# Reading a nanobody's interface with a PapB/FocB regulator

The surface this nanobody covers is a patch of helices and adjoining loops, where hydrophobic side chains lie among charged and polar ones. It belongs to a PapB/FocB family transcriptional regulator of fimbrial expression from Escherichia.

Target sequence: MKYVIMPGEVKDNLFEGIINISSIRSEKVIMSLYDYFVLGFTRNEICSKNGINPGYLSIKIREFHDLYKKIHTIFPVNK

Starting nanobody (VHH, 124 residues): QVQLVESGGGLVQPGGSLRLSCAASGFTFNYYLMNWVRQPPGKGLEWVSAISVSFGITYYADSVEGRFTIIRDNDKKMVYLQMTSLKTEDTAVYYCARVDVGTGNPRTEHAEPEGQGTQVTVSS

Predicted structure:
């Protein structure tokens, strides 16, 4: 199991779970992360569409990804 | 087995409003991102709107943003499209469609109709 998430690889229920245990609450940020991780939009598409700052988006992508890695270290993904 | 049944279409004047409904059965509704797509006369399918499984995240084509609202009722397994400020270019057969999440960008992916669609005609 790789620790790196490619865009569009996160299932909706896992995305919901990670957001719920995070401190992320902004609708713009949640939409942007959903676009990236669940739907596979590029960073450029997301910034253009949602008006989110590129540097800020990168920080939030890393924050989400760090939580993802912690979860998969503790609870290996079952499929 | 899978059924998506669209309704609520009709003839309306420019500037008018309609509410389309989509009744779903035969699959686990809460697993799918739901979409509206449309087929204008003599043209191919055009994506209109989508709504996520979780968080109620909505997506709209540029041509309809601000005028259309997609709504999802998971308990009733219904999707709605509230259309306002209708224009003649909105004339089309409208279909709801489902996309398994995590398979790609719904705005650029073709979603195949599974129902008969509902005709919307905007004409003066």
């Amino acid at each position: 199991m790789k620790y790196v998430i490619m865009p569009g690889e996160v299932k909706d229920n896992l995305f919901e779970g990670i957001i719920n245990i995070s401190s992320i609450r902004s609708e713009k940020v949640i939409m942007s992360l959903y676009d990236y991780f669940v739907l596979g939009f590029t960073r450029n598409e997301i910034c253009s569409k949602n008006g989110i700052n590129p540097g800020y988006l990168s920080i939030k992508i890393r924050e989400f990804h760090d939580l993802y890695k912690k979860i998969h270290t503790i609870f290996p993904v079952n499929k | 087995q899978v059924q998506l049944v669209e309704s609520g279409g009709g003839l309306v004047q420019p500037g008018g409003s309609l509410r389309l409904s989509c009744a779903a059965s035969g699959f686990t509704f809460n697993y799918y991102l739901m979409n509206w797509v449309r087929q204008p006369p003599g043209k191919g399918l055009e994506w209109v709107s989508a709504i996520s499984v979780s968080f109620g995240i909505t997506y709209y084509a540029d041509s309809v943003e601000g005028r259309f609202t997609i709504i999802r009722d998971n308990d009733k397994k219904m999707v709605y499209l509230q259309m306002t400020s209708l224009k003649t270019e909105d004339t089309a057969v409208y279909y709801c469609a489902r996309v398994d999440v995590g398979t790609g960008n719904p705005r650029t992916e073709h979603a195949e109709p599974e129902g008969q669609g509902t005709q919307v005609t905007v004409s003066s």

All structures and effects on binding here come from a prediction model, not from laboratory tests. Numbering runs sequentially along each chain and follows no antibody scheme. Each candidate is made from, and compared with, the best design so far, called the template.

## The CDR2 region against the helices

The first candidate carries S54I, in the binder's second complementarity-determining region (CDR2). S54 hydrogen-bonds to the target's D12 and rests against its E16. The binder bearing S54I is predicted to stick less well than the template. No reliable pose emerges, but isoleucine has no hydroxyl to offer the aspartate, which may explain the loss.

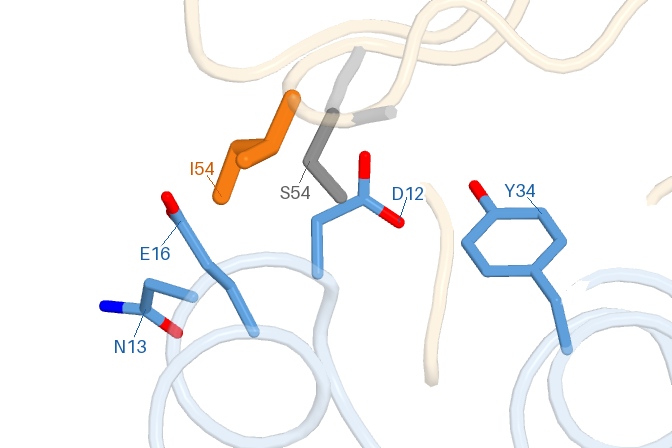
S54I near target D12, N13, E16 and Y34, with the old side chain gray, the new one orange and target residues blue. Dashes in these pictures mark polar contacts in a single prediction; the description keeps to bonds found in a majority of the models.

Next come S52R and F55V. Binder S52 lies against target Y34, while F55 covers target F15, E16, I19 and I30. Were the binder to take on both, the expected result would be a loss of binding. Its placement is uncertain. Arginine may crowd the tyrosine, or valine may cover too little of the hydrophobic patch.

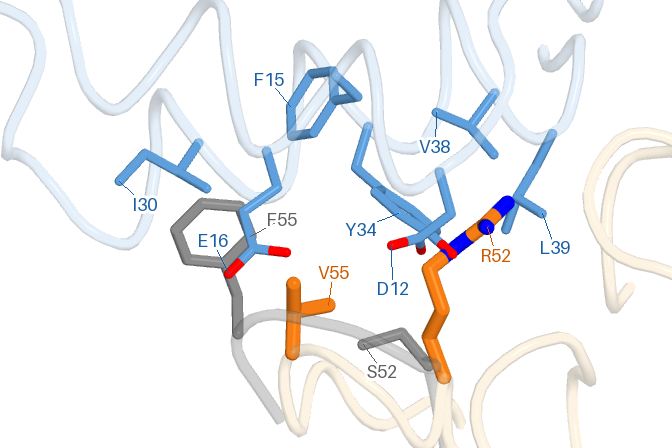
S52R and F55V laid onto the template's pose, near target F15, E16, I30 and Y34.

Y59N replaces a binder tyrosine that hydrogen-bonds to target D35 and leans on both D35 and L39. The change deserves a look because it impairs predicted binding. There is no dependable pose to inspect, though asparagine is probably too short to span both partners.

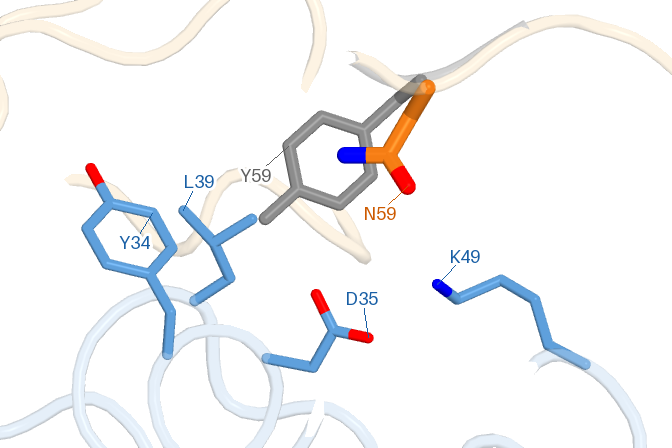
Y59N laid onto the template's pose, near target Y34, D35, L39 and K49.

## CDR3 along the target's loops and helix ends

V101P and R107S both alter the binder's CDR3. V101 only grazes target K11, D12, Y34 and V38, while R107 rests on target F41. With this pair present, the binder's hold is expected to loosen. The new contacts cannot be read with confidence. Proline might distort the loop, and serine might leave the phenylalanine uncovered.

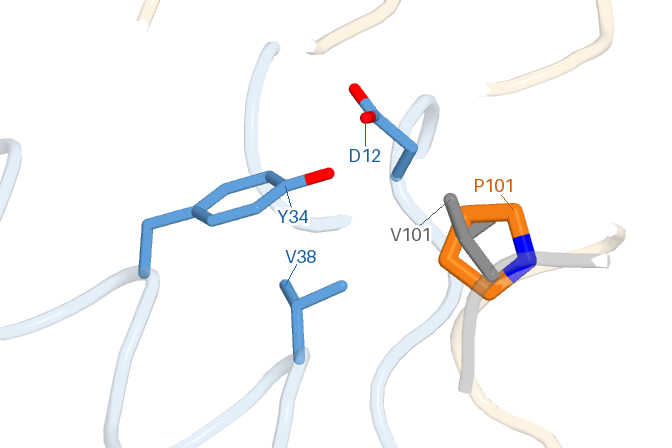
V101P beside target D12, Y34 and V38.

G102Q adds a side chain where the binder's glycine just brushes target G8 and V38. Against the template, the computed verdict is better. Q102 lies against target D12 and N13 and hydrogen-bonds to the N13 backbone, while binder V101 gains a backbone-to-backbone hydrogen bond with target D12. These links plausibly anchor the loop. G102Q enters the template.

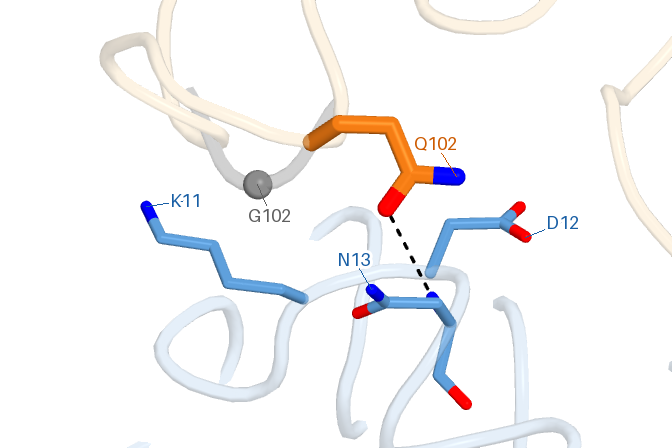
G102Q near target K11, D12 and N13, with the old binder laid onto the new pose.

V101M and Q102D change those same two binder residues, which hold target D12 and N13. The binder bearing them is predicted to stick worse than the template. M101 still touches target D12 but lacks the backbone bond, and D102 only skims target K11. Methionine's length may shift the loop, or the new carboxylate may be unwelcome near target D12.

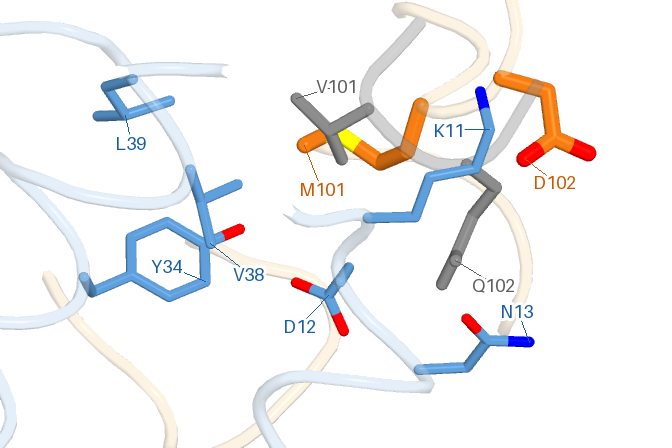
V101M and Q102D among target K11, D12, N13, Y34 and V38.

V101L again replaces the valine bonded to target D12, this time alongside T103E, at a threonine in slight contact with target K11. Were the binder to adopt both, modelled binding would fall. L101 meets target D12 without the backbone bond, E103 finds no lasting partner, and binder Q102 stops resting on target N13. As with methionine, a larger residue at 101 may displace the loop, although the added charge could also matter.

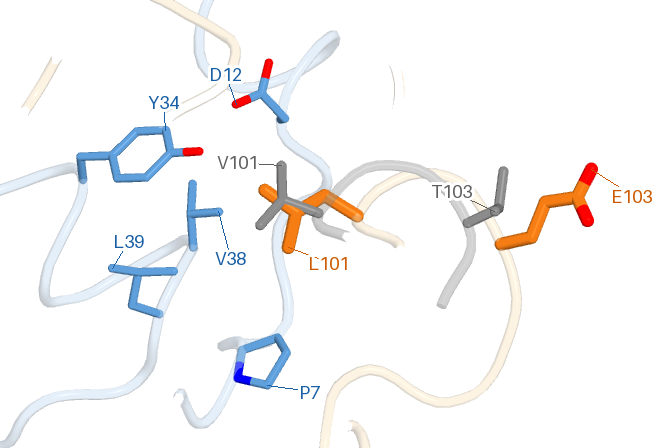
V101L and T103E with target P7, D12, Y34, V38 and L39.

## Around the target's D12 and Y34

L33I changes a CDR1 residue touching target L39, and S52K changes the serine against target Y34. This candidate merits attention because it severely impairs predicted binding. The model settles on no pose. Lysine, like arginine earlier, may be too long for position 52, but isoleucine's share is unknown.

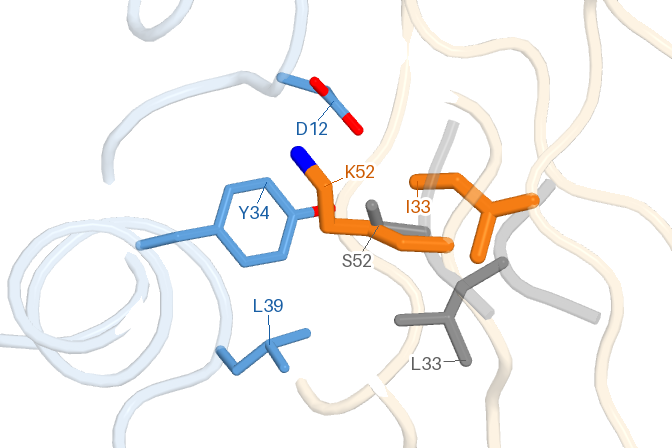
L33I and S52K near target D12, Y34 and L39.

V53K and F55L replace the binder's valine against target D12 and its ring over target F15, E16, I19 and I30. With both in place, the hold is expected to loosen greatly. No trustworthy complex results. Leucine may cover the patch less fully than a flat ring does, or lysine may fit poorly.

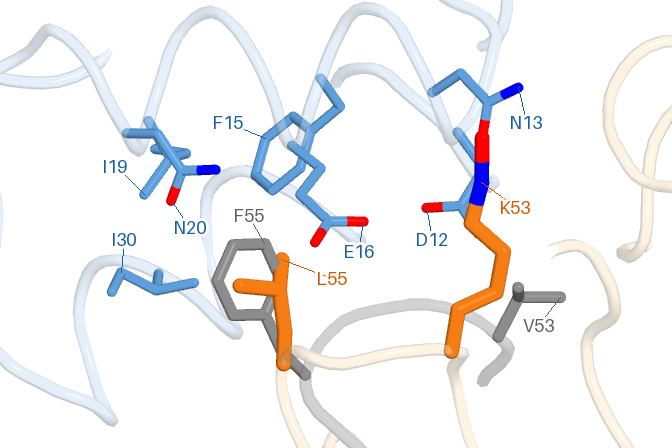
V53K and F55L with target D12, F15, E16, I19 and I30.

Another candidate pairs V53K with S54K. Both old residues meet target D12, the serine through backbone and side-chain hydrogen bonds, and the serine also touches target E16. Set beside the template, the prediction is far worse, with no clear pose. Lysines look attractive next to acidic residues, but close fit and hydrogen-bond geometry may count for more here than opposite charge.

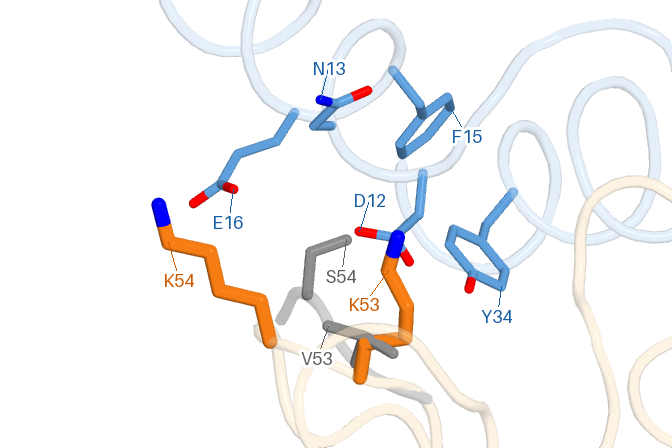
V53K and S54K laid onto the template's pose, near target D12, N13, F15, E16 and Y34.

V53H and V101T replace two binder valines that rest on target D12, the second also bonding to its backbone. The binder bearing them is predicted to stick better than the template. H53 hydrogen-bonds to target D12, T101 now sits against target V38, and binder Y59 gains contact with target M31, though Q102 no longer leans on target N13. Histidine supplies a polar partner and threonine keeps valine's compact, branched shape, so either could help. Both changes join the template.

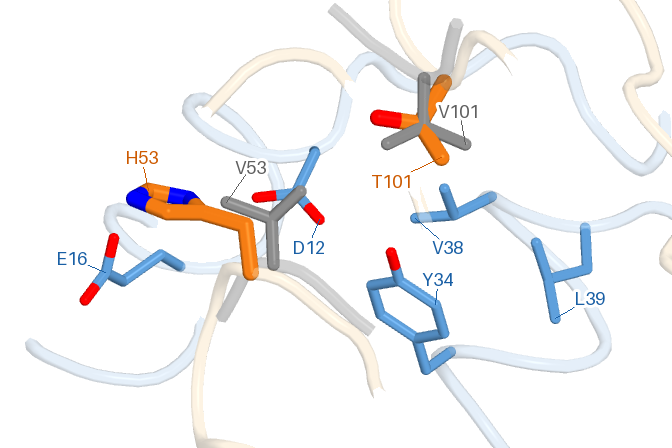
V53H and V101T among target D12, E16, Y34, V38 and L39.

S52D and F55R put charges where the binder meets target Y34 and the patch around target F15, I19 and I30. Were the binder to accept them, the result would be a large predicted loss of binding. The pose is unresolved, but burying charge against these mostly nonpolar surfaces is probably costly.

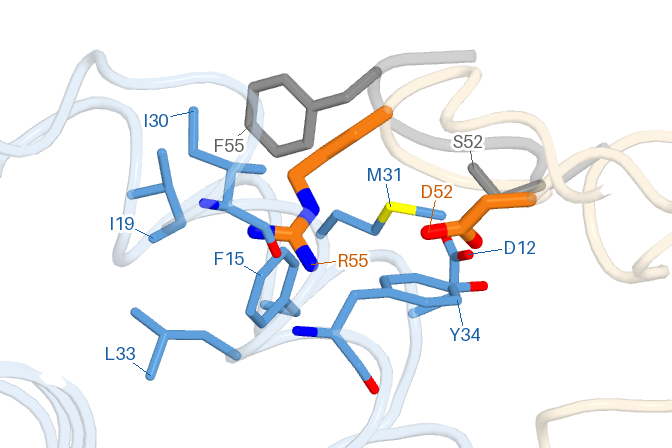
S52D and F55R laid onto the template's pose, near target F15, I19, I30 and Y34.

## The target's stretch from M31 to E45

Y59M removes the binder's ring from target M31, D35 and L39, along with the hydroxyl bonded to D35. T101K accompanies it, replacing the threonine against target V38. The pair is instructive because it sharply weakens computed binding. No convincing placement appears. Methionine cannot reproduce the tyrosine's hydrogen bond and lysine may overfill its site, so either could be responsible.

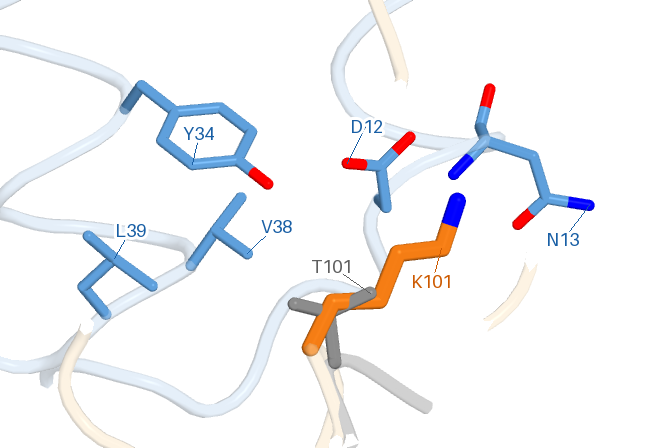
T101K laid onto the template's pose, near target D12, N13, Y34, V38 and L39.

R107P replaces a binder arginine that lies on target F41 and, in this template, forms a salt bridge with target E45. Once proline is present, the hold is predicted to loosen markedly. P107 has no stable partner, binder L33 leaves target L39, and binder Y59 loses its packing against target M31 and D35. Losing the charge pair while constraining the backbone seems to unsettle the wider interface.

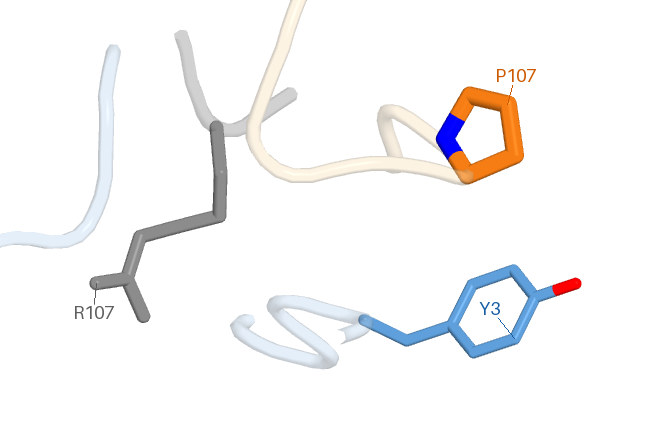
R107P with target Y3, the old binder laid onto the new pose.

H53V removes the histidine bonded to target D12, and P106S replaces a binder proline that lightly touches target G8, V38 and L39. Compared with the template, computed binding is about equal, and the template stays. V53 rests on target D12, S106 keeps the same faint contacts, and binder Q102 regains its packing and hydrogen bond with target N13. Those gains may offset the lost histidine bond.

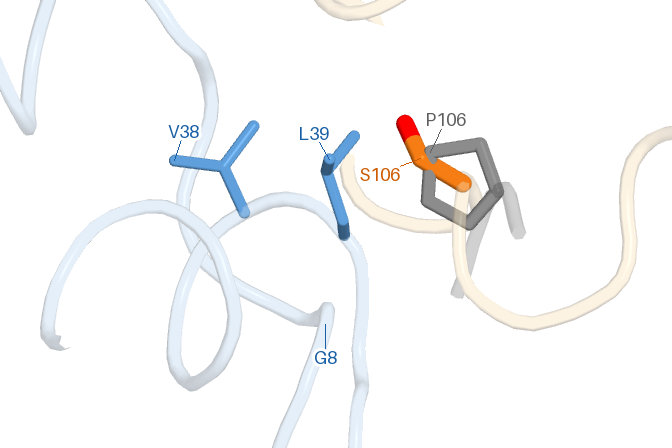
P106S beside target G8, V38 and L39.

L33I returns with S52P, at binder residues touching target L39 and Y34 respectively. The binder bearing these changes is predicted to stick less well than the template. Both new residues meet target Y34, and binder H53 gains a hydrogen bond to target E16, but S54 loses one to target D12. Proline may reshape CDR2, though its effect cannot be separated from isoleucine's.

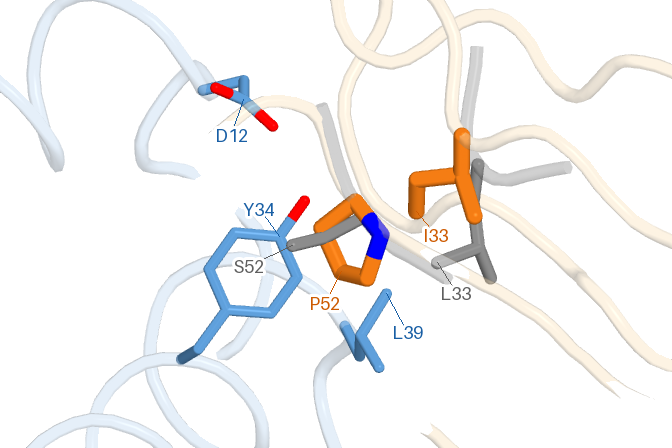
L33I and S52P near target D12, Y34 and L39.

## CDR3 between the target's K11 and F41

T101N alone replaces the binder's threonine against target V38. Were the binder to take it on, predicted binding would drop steeply. No firm pose is available. Since both residues are polar, the loss suggests that shape matters: threonine, like valine, branches close to the backbone and offers a methyl group.

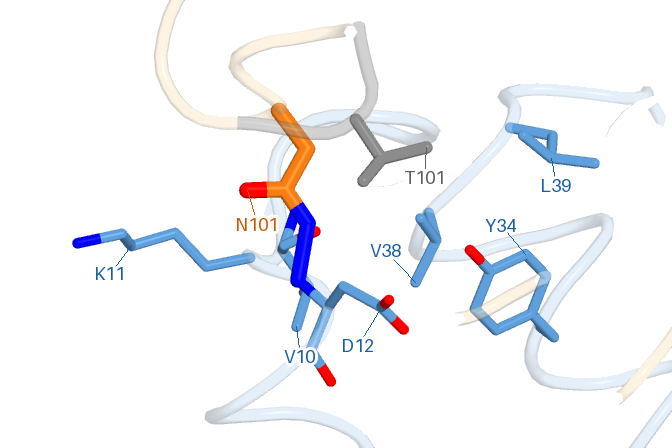
T101N among target V10, K11, D12, Y34, V38 and L39.

Q102D alters a binder glutamine that now only brushes target K11, D12 and N13. It is worth examining because it greatly impairs modelled binding, leaving the pose uncertain. The loss of such faint contacts hardly explains this. Repulsion between the new aspartate and target D12 is a plausible cause.

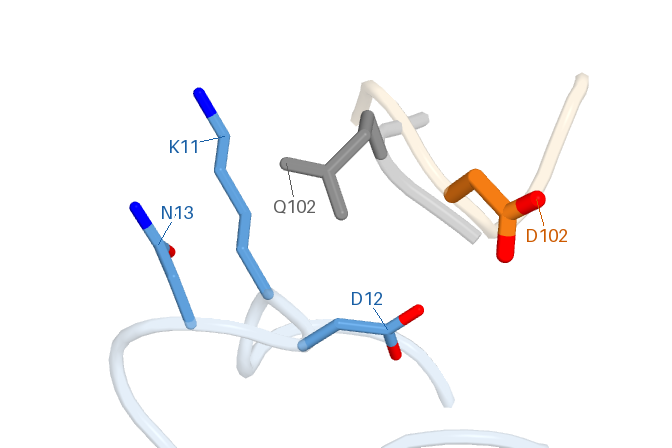
Q102D near target K11, D12 and N13.

Q102G removes that same lightly engaged glutamine, while T108Y replaces a binder threonine resting on target F41. Provided both are present, the hold is expected to tighten. Y108 spans target L39 and F41, and G102 skims target G8 through K11 and V38. Binder Y31 gains contact with target K11 and N13, and the H53 backbone bonds to target D12. In exchange, binder L33 and Y59 stop packing against target L39 and D35 respectively.

Glutamine outranks glycine in the earlier setting, so the tyrosine's broader coverage is a tempting explanation, but no candidate isolates it. Both changes are kept.

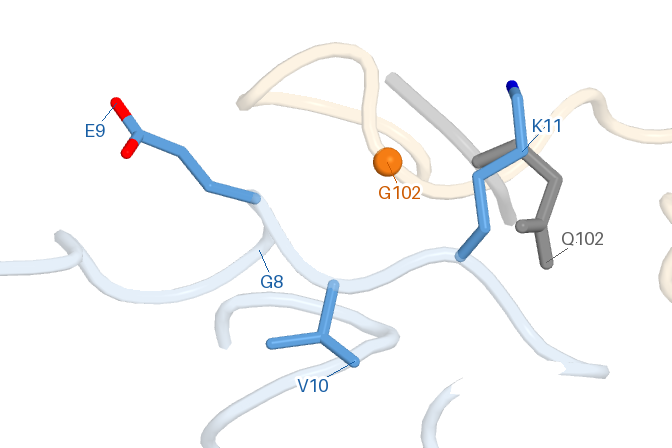
Q102G near target G8, E9, V10 and K11, with the old binder laid onto the new pose.

## The interface as a whole

This candidate is the best of the series. It differs from the start by V53H, V101T and T108Y and ranks far above it in predicted binding, with moderate confidence in the modelled interface.

Final sequence: QVQLVESGGGLVQPGGSLRLSCAASGFTFNYYLMNWVRQPPGKGLEWVSAISHSFGITYYADSVEGRFTIIRDNDKKMVYLQMTSLKTEDTAVYYCARVDTGTGNPRYEHAEPEGQGTQVTVSS

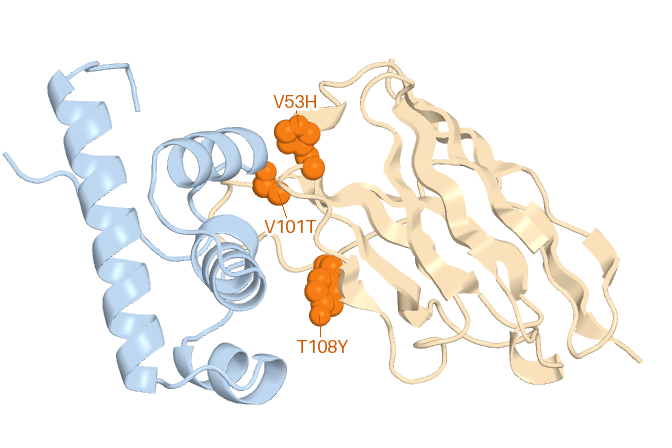
The whole final complex, with the target pale blue, the binder pale orange and side chains that differ from the start as orange spheres.

Around the binder's CDR2, the predictions favor a small serine at 52 against target Y34, a hydrogen-bonding serine at 54 for target D12, and phenylalanine at 55 over target F15, I19 and I30. Histidine or valine can serve at 53, and tyrosine at 59 links target D35 and L39. The evidence for 52, 53 and 55 comes only from paired changes.

In CDR3, they favor a compact, branched residue at 101 beside target D12 and V38, uncharged glycine or glutamine at 102, and arginine at 107 to pair with target E45. Tyrosine at 108, over target L39 and F41, is favored at least together with G102.

The predictions weigh against long or charged side chains at binder positions 52 through 55, losing the hydroxyl at 54, shortening 59, asparagine or bulky residues at 101, aspartate at 102 and proline at 107. This surface appears to want well-placed polar partners for its acidic residues and aromatic rings over its hydrophobic patches.